The binder covers a mixed surface on FlhA, a flagellar biosynthesis protein from Roseburia intestinalis, running from a group of helices across loops to neighbouring strands. The binder is a nanobody (VHH), and both chains are numbered sequentially as shown, without an antibody numbering scheme. Every structure and binding effect here is computed, and none is measured.

Target, possibly a single domain of FlhA: MTEYVRQSLKKAISSKYFPANETTSVITLDPKVEQEIMASVKQTEQGAYLTLDPETTKAIMNSVQNEVTKLENMGKTPIVITSPIVRMYFKKLTEDYFKDLIVVSYNEIESNVELQSVGIISRDGDK

Starting binder: DVQLVESGGGLVQPGGSLRLSCAASESIDGFYAMAWYRQGPGEQRELVAVIDYFGILDYADSVKGRFTISRDNAKNMVYLLMSNLRPEDTAVYYCNRLFFRPWGQGTQVTVSS

In silico complex, binder last:
Amino acid sequence: MTEYVRQSLKKAISSKYFPANETTSVITLDPKVEQEIMASVKQTEQGAYLTLDPETTKAIMNSVQNEVTKLENMGKTPIVITSPIVRMYFKKLTEDYFKDLIVVSYNEIESNVELQSVGIISRDGDK
Amino acid sequence: DVQLVESGGGLVQPGGSLRLSCAASESIDGFYAMAWYRQGPGEQRELVAVIDYFGILDYADSVKGRFTISRDNAKNMVYLLMSNLRPEDTAVYYCNRLFFRPWGQGTQVTVSS
Repeated sequence: MTEYVRQSLKKAISSKYFPANETTSVITLDPKVEQEIMASVKQTEQGAYLTLDPETTKAIMNSVQNEVTKLENMGKTPIVITSPIVRMYFKKLTEDYFKDLIVVSYNEIESNVELQSVGIISRDGDK
Repeated sequence: DVQLVESGGGLVQPGGSLRLSCAASESIDGFYAMAWYRQGPGEQRELVAVIDYFGILDYADSVKGRFTISRDNAKNMVYLLMSNLRPEDTAVYYCNRLFFRPWGQGTQVTVSS
């Protein structure tokens, strides 16, 4: 992928979700959740699949629901920031239940963007 | 809030090297990514290097092959090793949790004959 294409996608995403000269409130993933997702990835000849157990999946989804609800009650768009390696898998995990959830990796954000974390997706909500 | 304090800047000749250090007041284990930014006179702040907690690295094209970011989670330190420095690398360098407030005061790097 050329540098021009990468920069164009970054600019479009940043313009849409992260207005210049504002601090945008976002949700982040607990690194332990990111680690669990990546540990569950199984590579096959047909592609990669998640093998998260049902208990972990349920805990993560409950946490997503809680954070989404909090932001929507504040009149804010729910946006989750993830690492680049996790974004696709987190999107796949959540897209059937949270069709409008915005999931962005931090390499898709222009360097002039400023964020504030107002919620953390975690197992059990304990941190 | 975690506090981030940059150090190691200075005056250096073109072609020289510097190692910048960033000390965190608390654990950085829980941060997705740490980054170095720089801001030249009259310029906007630009992202220079990123290291995520998986160990994946990313660099601005202008510094690839010359700069190396690293982190030591046990010491709560982030480093930027700068080699083959050029006058256009002159800037205030900031260490930050990628994109997140607050910003530190930075450390000045000046590359001059």

The first mutant changes Tyr32 to Ile in CDR1 and Phe99 to His in CDR3. On the target, the tyrosine touches Glu34 and Tyr106 and hydrogen-bonds to the Leu29 backbone, while the phenylalanine meets Tyr106, Ile109, Ser111 and Leu115. Should both substitutions be made, recognition of the target is predicted to improve greatly. Ile32 settles against target Pro31, Ile81, Thr82 and Tyr106. His99 keeps a backbone hydrogen bond with target Leu115 and adds a bond to the Val113 backbone. Either change could supply the gain, and both are carried forward.

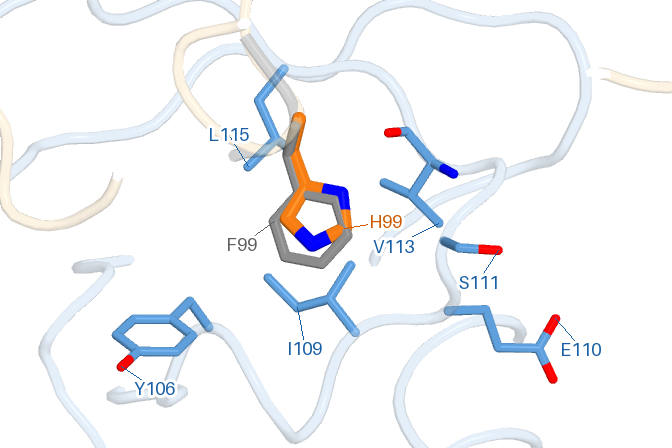
Phe99 to His, with the old side chain gray, the new one orange, and target residues including Tyr106, Val113 and Leu115 blue. In every panel, a dashed line is a polar contact in that particular model; only those that persist from model to model count as bonds in the text.

Asp29 to Ile replaces a CDR1 residue that only grazes target Pro31. As a variant of the best design so far, this is predicted to be a much weaker binder, and it is dropped. Ile29 finds no steady partner, and binder Ile32 loses target Pro31 and Thr82, so the cost may come from a disturbed loop.

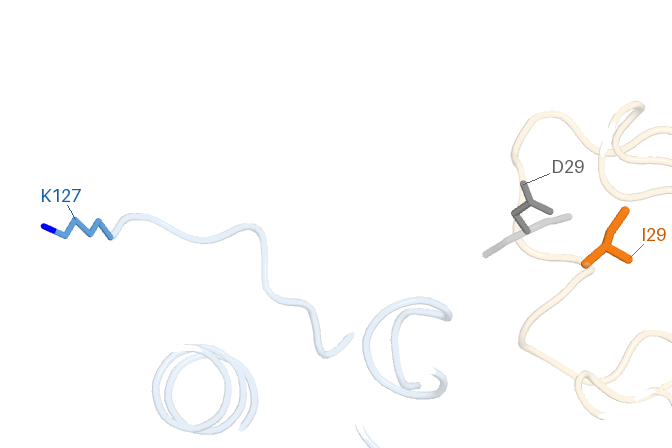
Asp29 to Ile, shown with target Lys127.

The next mutant pairs Asp29 to Glu, at the fringe of target Pro31, with Leu98 to Asn in CDR3, where leucine rests on target Tyr106. Its computed affinity is similar to that of the best design so far, and neither substitution is kept. Glu29 remains peripheral and Asn98 only brushes the tyrosine, suggesting that close packing by Leu98 is dispensable.

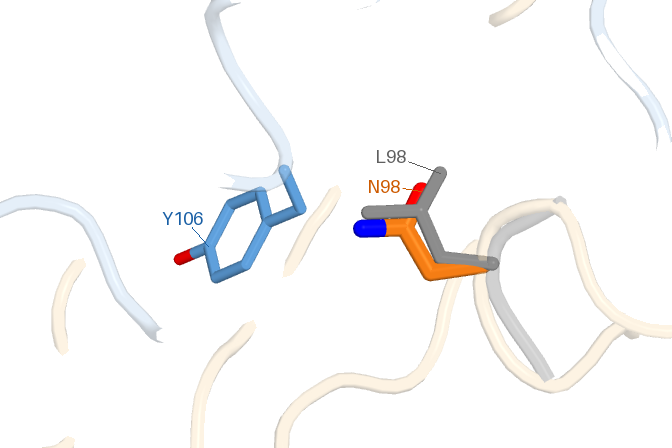
Leu98 to Asn, shown with target Tyr106.

His99 to Lys replaces the ring lying against target Ile109, Ser111 and Leu115. The modelled complex is likely much looser than with the best design so far, so histidine stays. Lysine preserves the backbone pairing but loses the packing against target Ile109 and Leu115 and the hydrogen bond to Val113. A flexible, charged chain probably suits this partly hydrophobic spot less well than a ring.

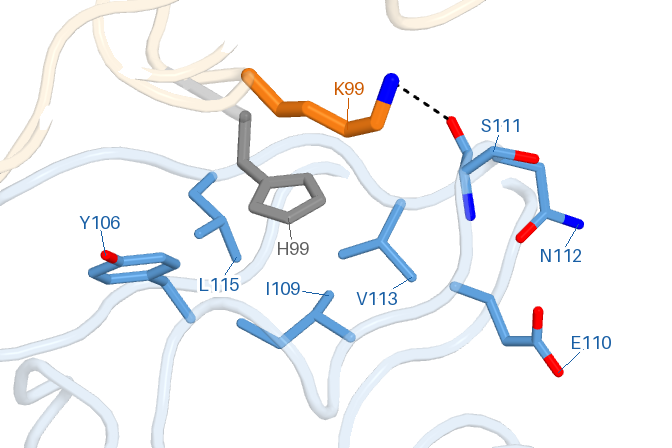
His99 to Lys among target residues including Ile109, Ser111, Val113 and Leu115.

Phe100 to Ser alters a CDR3 residue spanning target Val26, Thr28, Leu115, Gln116 and Ser117. With serine in place, predicted binding is far weaker than for the best design so far, and the substitution is discarded. The mutant cannot be placed reliably on the target, plausibly because a small polar group cannot cover these strands.

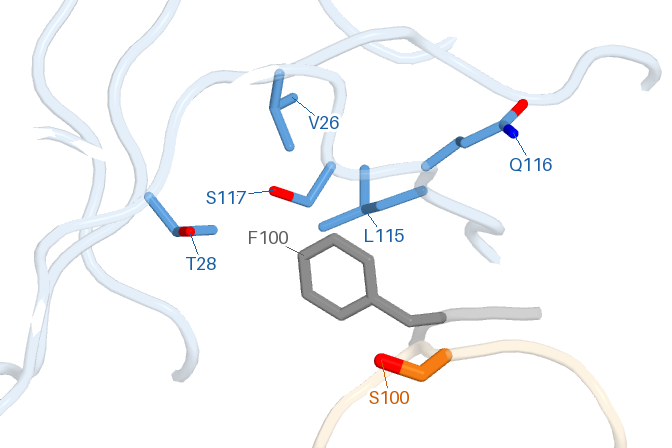
Phe100 to Ser with target Val26, Thr28, Leu115, Gln116 and Ser117.

Tyr53 to His changes a CDR2 residue that leans on target Pro31 and Gln35. Should it be made, recognition is expected to improve over the best design so far. His53 retains both contacts and adds hydrogen bonds to target Glu34 and Gln35, which likely explain the gain: imidazole can both donate and accept such bonds. Binder His99 gives up its bond to target Val113. His53 is carried forward.

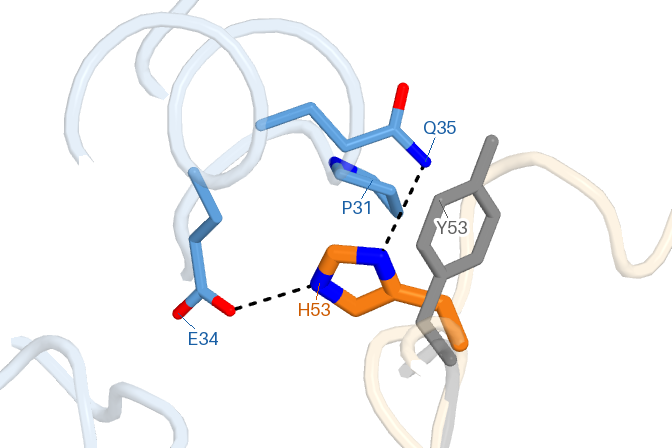
Tyr53 to His beside target Pro31, Glu34 and Gln35.

His53 to Val exchanges that partner of target Glu34 and Gln35 for a small hydrophobic residue. As a variant of the best design so far, it is a weaker binder in the model and is not kept. Valine still touches target Pro31 and Gln35 but cannot make the hydrogen bonds, which supports their value.

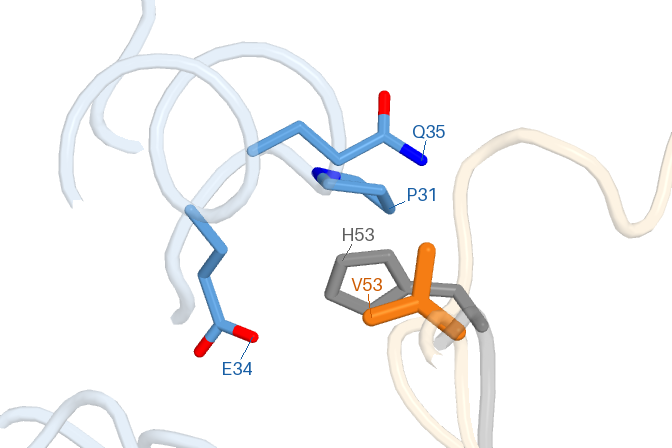
His53 to Val beside target Pro31, Glu34 and Gln35.

Phe31 to Leu in CDR1 comes with Arg101 to Asp in CDR3. The phenylalanine skims target Pro31, while the arginine lies against target Thr23 and Glu114 and hydrogen-bonds to Gln116. Predicted affinity is far lower than for the best design so far, and both are dropped. Leu31 stays marginal. Asp101 keeps a backbone bond with target Leu115 but puts negative charge near Glu114. Repulsion is a likely cause, although the substitutions are not tested separately.

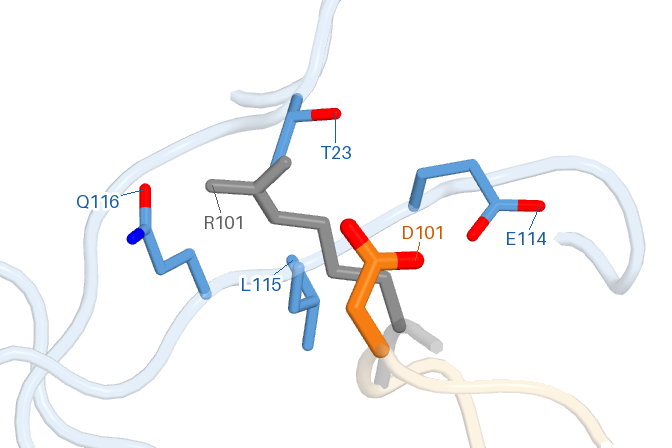
Arg101 to Asp with target Thr23, Glu114, Leu115 and Gln116.

Another mutant combines Asp52 to Phe in CDR2 with His99 to Tyr. Both old residues hydrogen-bond to target Tyr106, the histidine to its backbone. The complex is predicted to be much looser than with the best design so far, and the pair is rejected. Phe52 meets target Ser83, Pro84 and Tyr106 without a hydrogen bond, while Tyr99 bonds to the backbones of target Tyr106 and Ile109. The lost bond or added bulk at position 52 may be responsible.

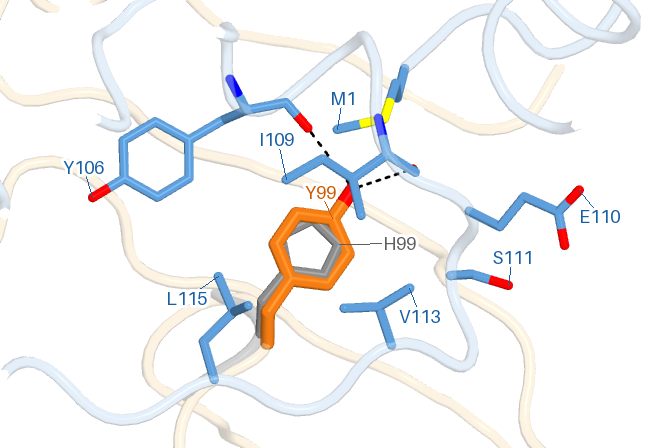
His99 to Tyr among target residues including Tyr106, Ile109 and Leu115.

His99 to Tyr returns with Gly30 to Ile in CDR1. The histidine rests on target Ile109 and Leu115, and the glycine scarcely reaches target Pro31 and Ile120. With these in place, computed binding is about the same as for the best design so far, which is retained. Ile30 lies against target Ile120, and Tyr99 repeats its contacts. Tyrosine therefore seems tolerated, pointing to Phe52 as the previous mutant's problem.

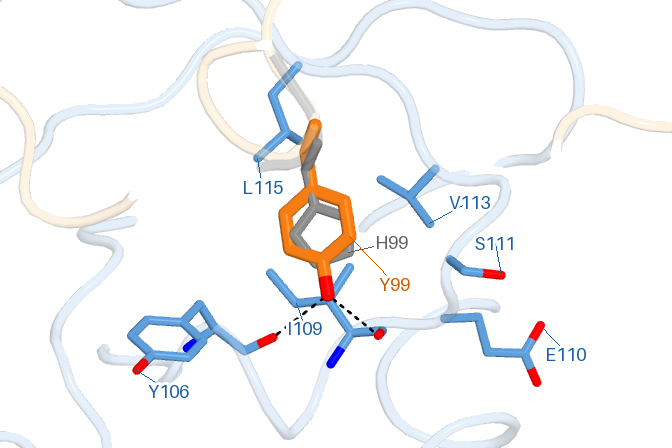
His99 to Tyr with target residues including Tyr106, Ile109 and Ser111.

Ile32 to Val is paired with Arg97 to Glu in CDR3. The isoleucine now contacts target Leu29, Glu34, Thr82, Ser83 and Tyr106, and the arginine lightly touches target Thr28 and Ser117. Should both be made, predicted recognition deteriorates sharply, so the best design so far stands. Val32 reaches only target Tyr106, Glu97 has no stable contact, and binder His99 loses its bonds to the target backbone. Reduced packing, a charge reversal that unsettles CDR3, or both could account for this.

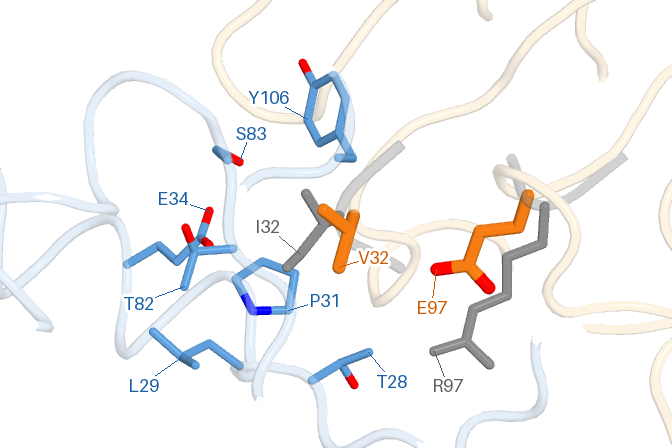
Ile32 to Val and Arg97 to Glu with target residues including Thr28, Leu29, Thr82 and Tyr106.

Phe100 to Ser is now made in the His53 background, again replacing the ring over the target's Val26 and Leu115 strands. This variant is predicted to bind more weakly than the best design so far and is set aside. Ser100 only grazes target Leu115. A new salt bridge from framework Arg45 to target Glu114 apparently cannot repay the lost packing.

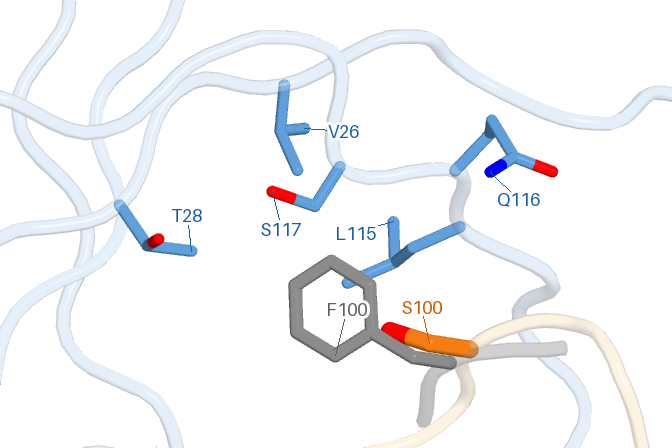
Phe100 to Ser with target residues including Val26, Thr28 and Leu115.

Asp52 to Arg reverses the charge of a residue that touches and hydrogen-bonds to target Tyr106. Computed affinity is far lower than for the best design so far, and aspartate stays. No dependable bound arrangement emerges, so new contacts are unknown. Together with Phe52, the result suggests that this site wants a short hydrogen-bond acceptor.

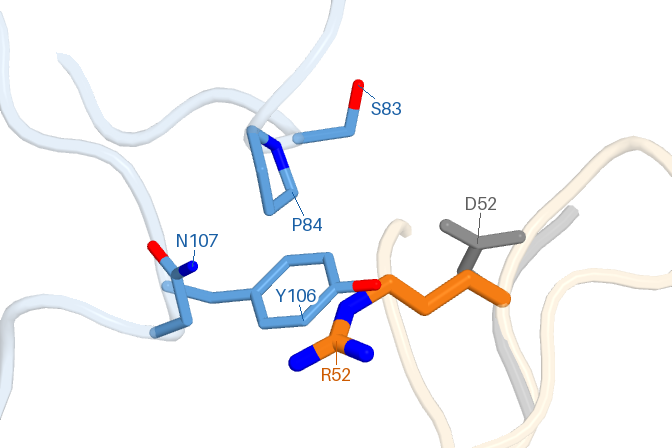
Asp52 to Arg, laid onto the earlier design's pose, with target Ser83, Pro84, Tyr106 and Asn107.

Phe100 to Ile puts an aliphatic side chain where the ring covers target Val26, Thr28 and Leu115 through Ser117. The modelled complex is likely about as tight as with the best design so far, and phenylalanine is retained. Ile100 loses target Val26 and Thr28 but holds Leu115, Gln116 and Ser117. Since serine gives up that packing, hydrophobic coverage of this strand seems to matter more than aromaticity.

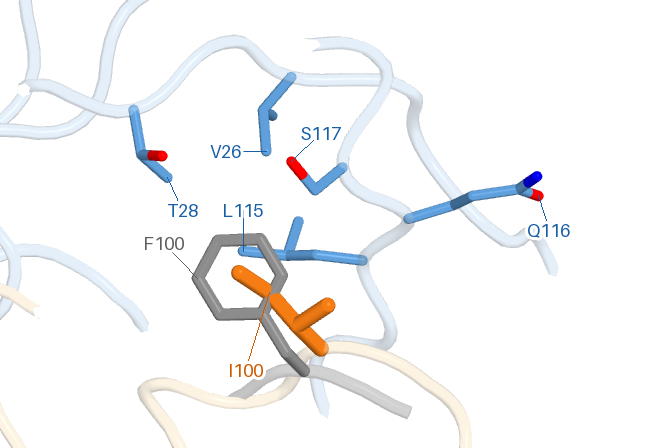
Phe100 to Ile with target Val26, Thr28, Leu115, Gln116 and Ser117.

Ala33 to Ser in CDR1 and Leu98 to Phe both alter residues resting on target Tyr106. With them in place, predicted binding is much weaker than for the best design so far, and neither is kept. Both new residues still touch the tyrosine, while binder Ile56 loses target Ile85. These contacts do not clearly explain so large a drop.

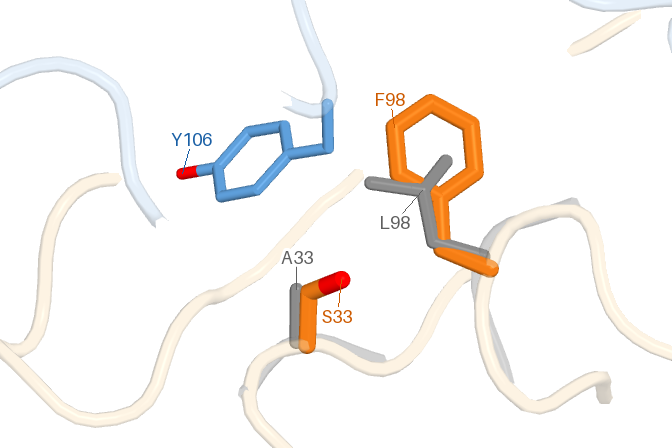
Ala33 to Ser and Leu98 to Phe around target Tyr106.

Asp29 to Met revisits the position at the edge of target Pro31. Should it be made, recognition is expected to stay about level with the best design so far, which remains unchanged. Met29 is just as peripheral. Negative charge appears unnecessary here, and the earlier isoleucine penalty may reflect its branching close to the backbone.

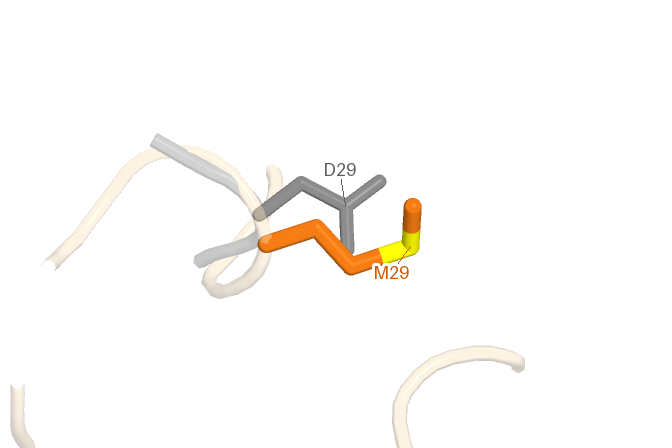
Asp29 to Met, with no target residue near enough to be drawn.

Ile56 to Val shortens a CDR2 side chain that touches target Ile85. As a variant of the best design so far, it is predicted to be about equally effective, and it is not adopted. Val56 makes no lasting contact, suggesting that this hydrophobic touch contributes little.

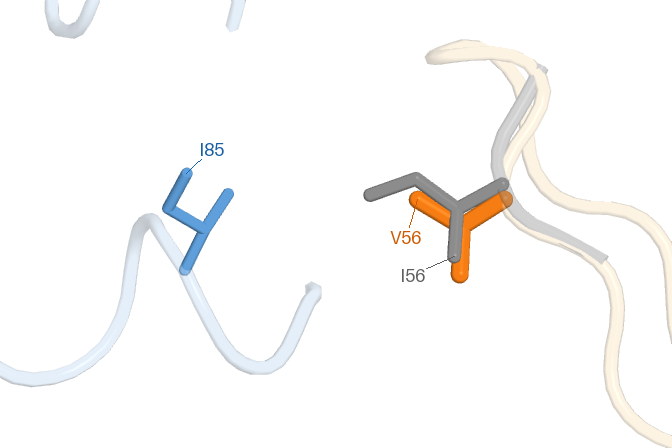
Ile56 to Val beside target Ile85.

The best design overall carries Tyr32 to Ile, Tyr53 to His and Phe99 to His. It is predicted to bind far better than the starting binder, with a confidently modelled interface.

Final binder: DVQLVESGGGLVQPGGSLRLSCAASESIDGFIAMAWYRQGPGEQRELVAVIDHFGILDYADSVKGRFTISRDNAKNMVYLLMSNLRPEDTAVYYCNRLHFRPWGQGTQVTVSS

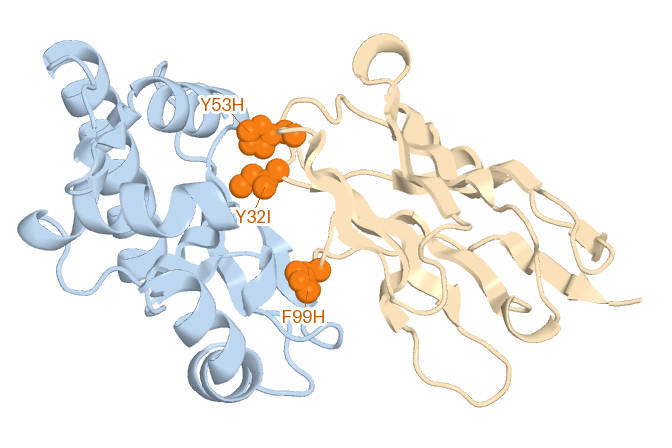
The whole final complex, with the target pale blue, the binder pale orange and the side chains that differ from the start as orange spheres.

The predictions favor a binder that surrounds target Tyr106 while holding the helices on one side and the strands on the other. At the centre, they favor the broad hydrophobic packing of Ile32 and a short acceptor, Asp52, for the tyrosine. On the helical side, His53 supplies hydrogen bonds to target Glu34 and Gln35, and Phe54, which is never varied, covers a patch including target Met38, Ile85 and Val86. On the strand side, they favor a ring at binder position 99, a sizeable hydrophobic residue at 100, and Arg101 near target Glu114, with the CDR3 backbone paired to target Leu115.

The predictions argue against isoleucine at binder position 29, bulky residues at 52, valine at 53, lysine at 99 and serine at 100. Leu31 with Asp101, Val32 with Glu97, and Ser33 with Phe98 are also disfavored, although that evidence applies only to the pairs.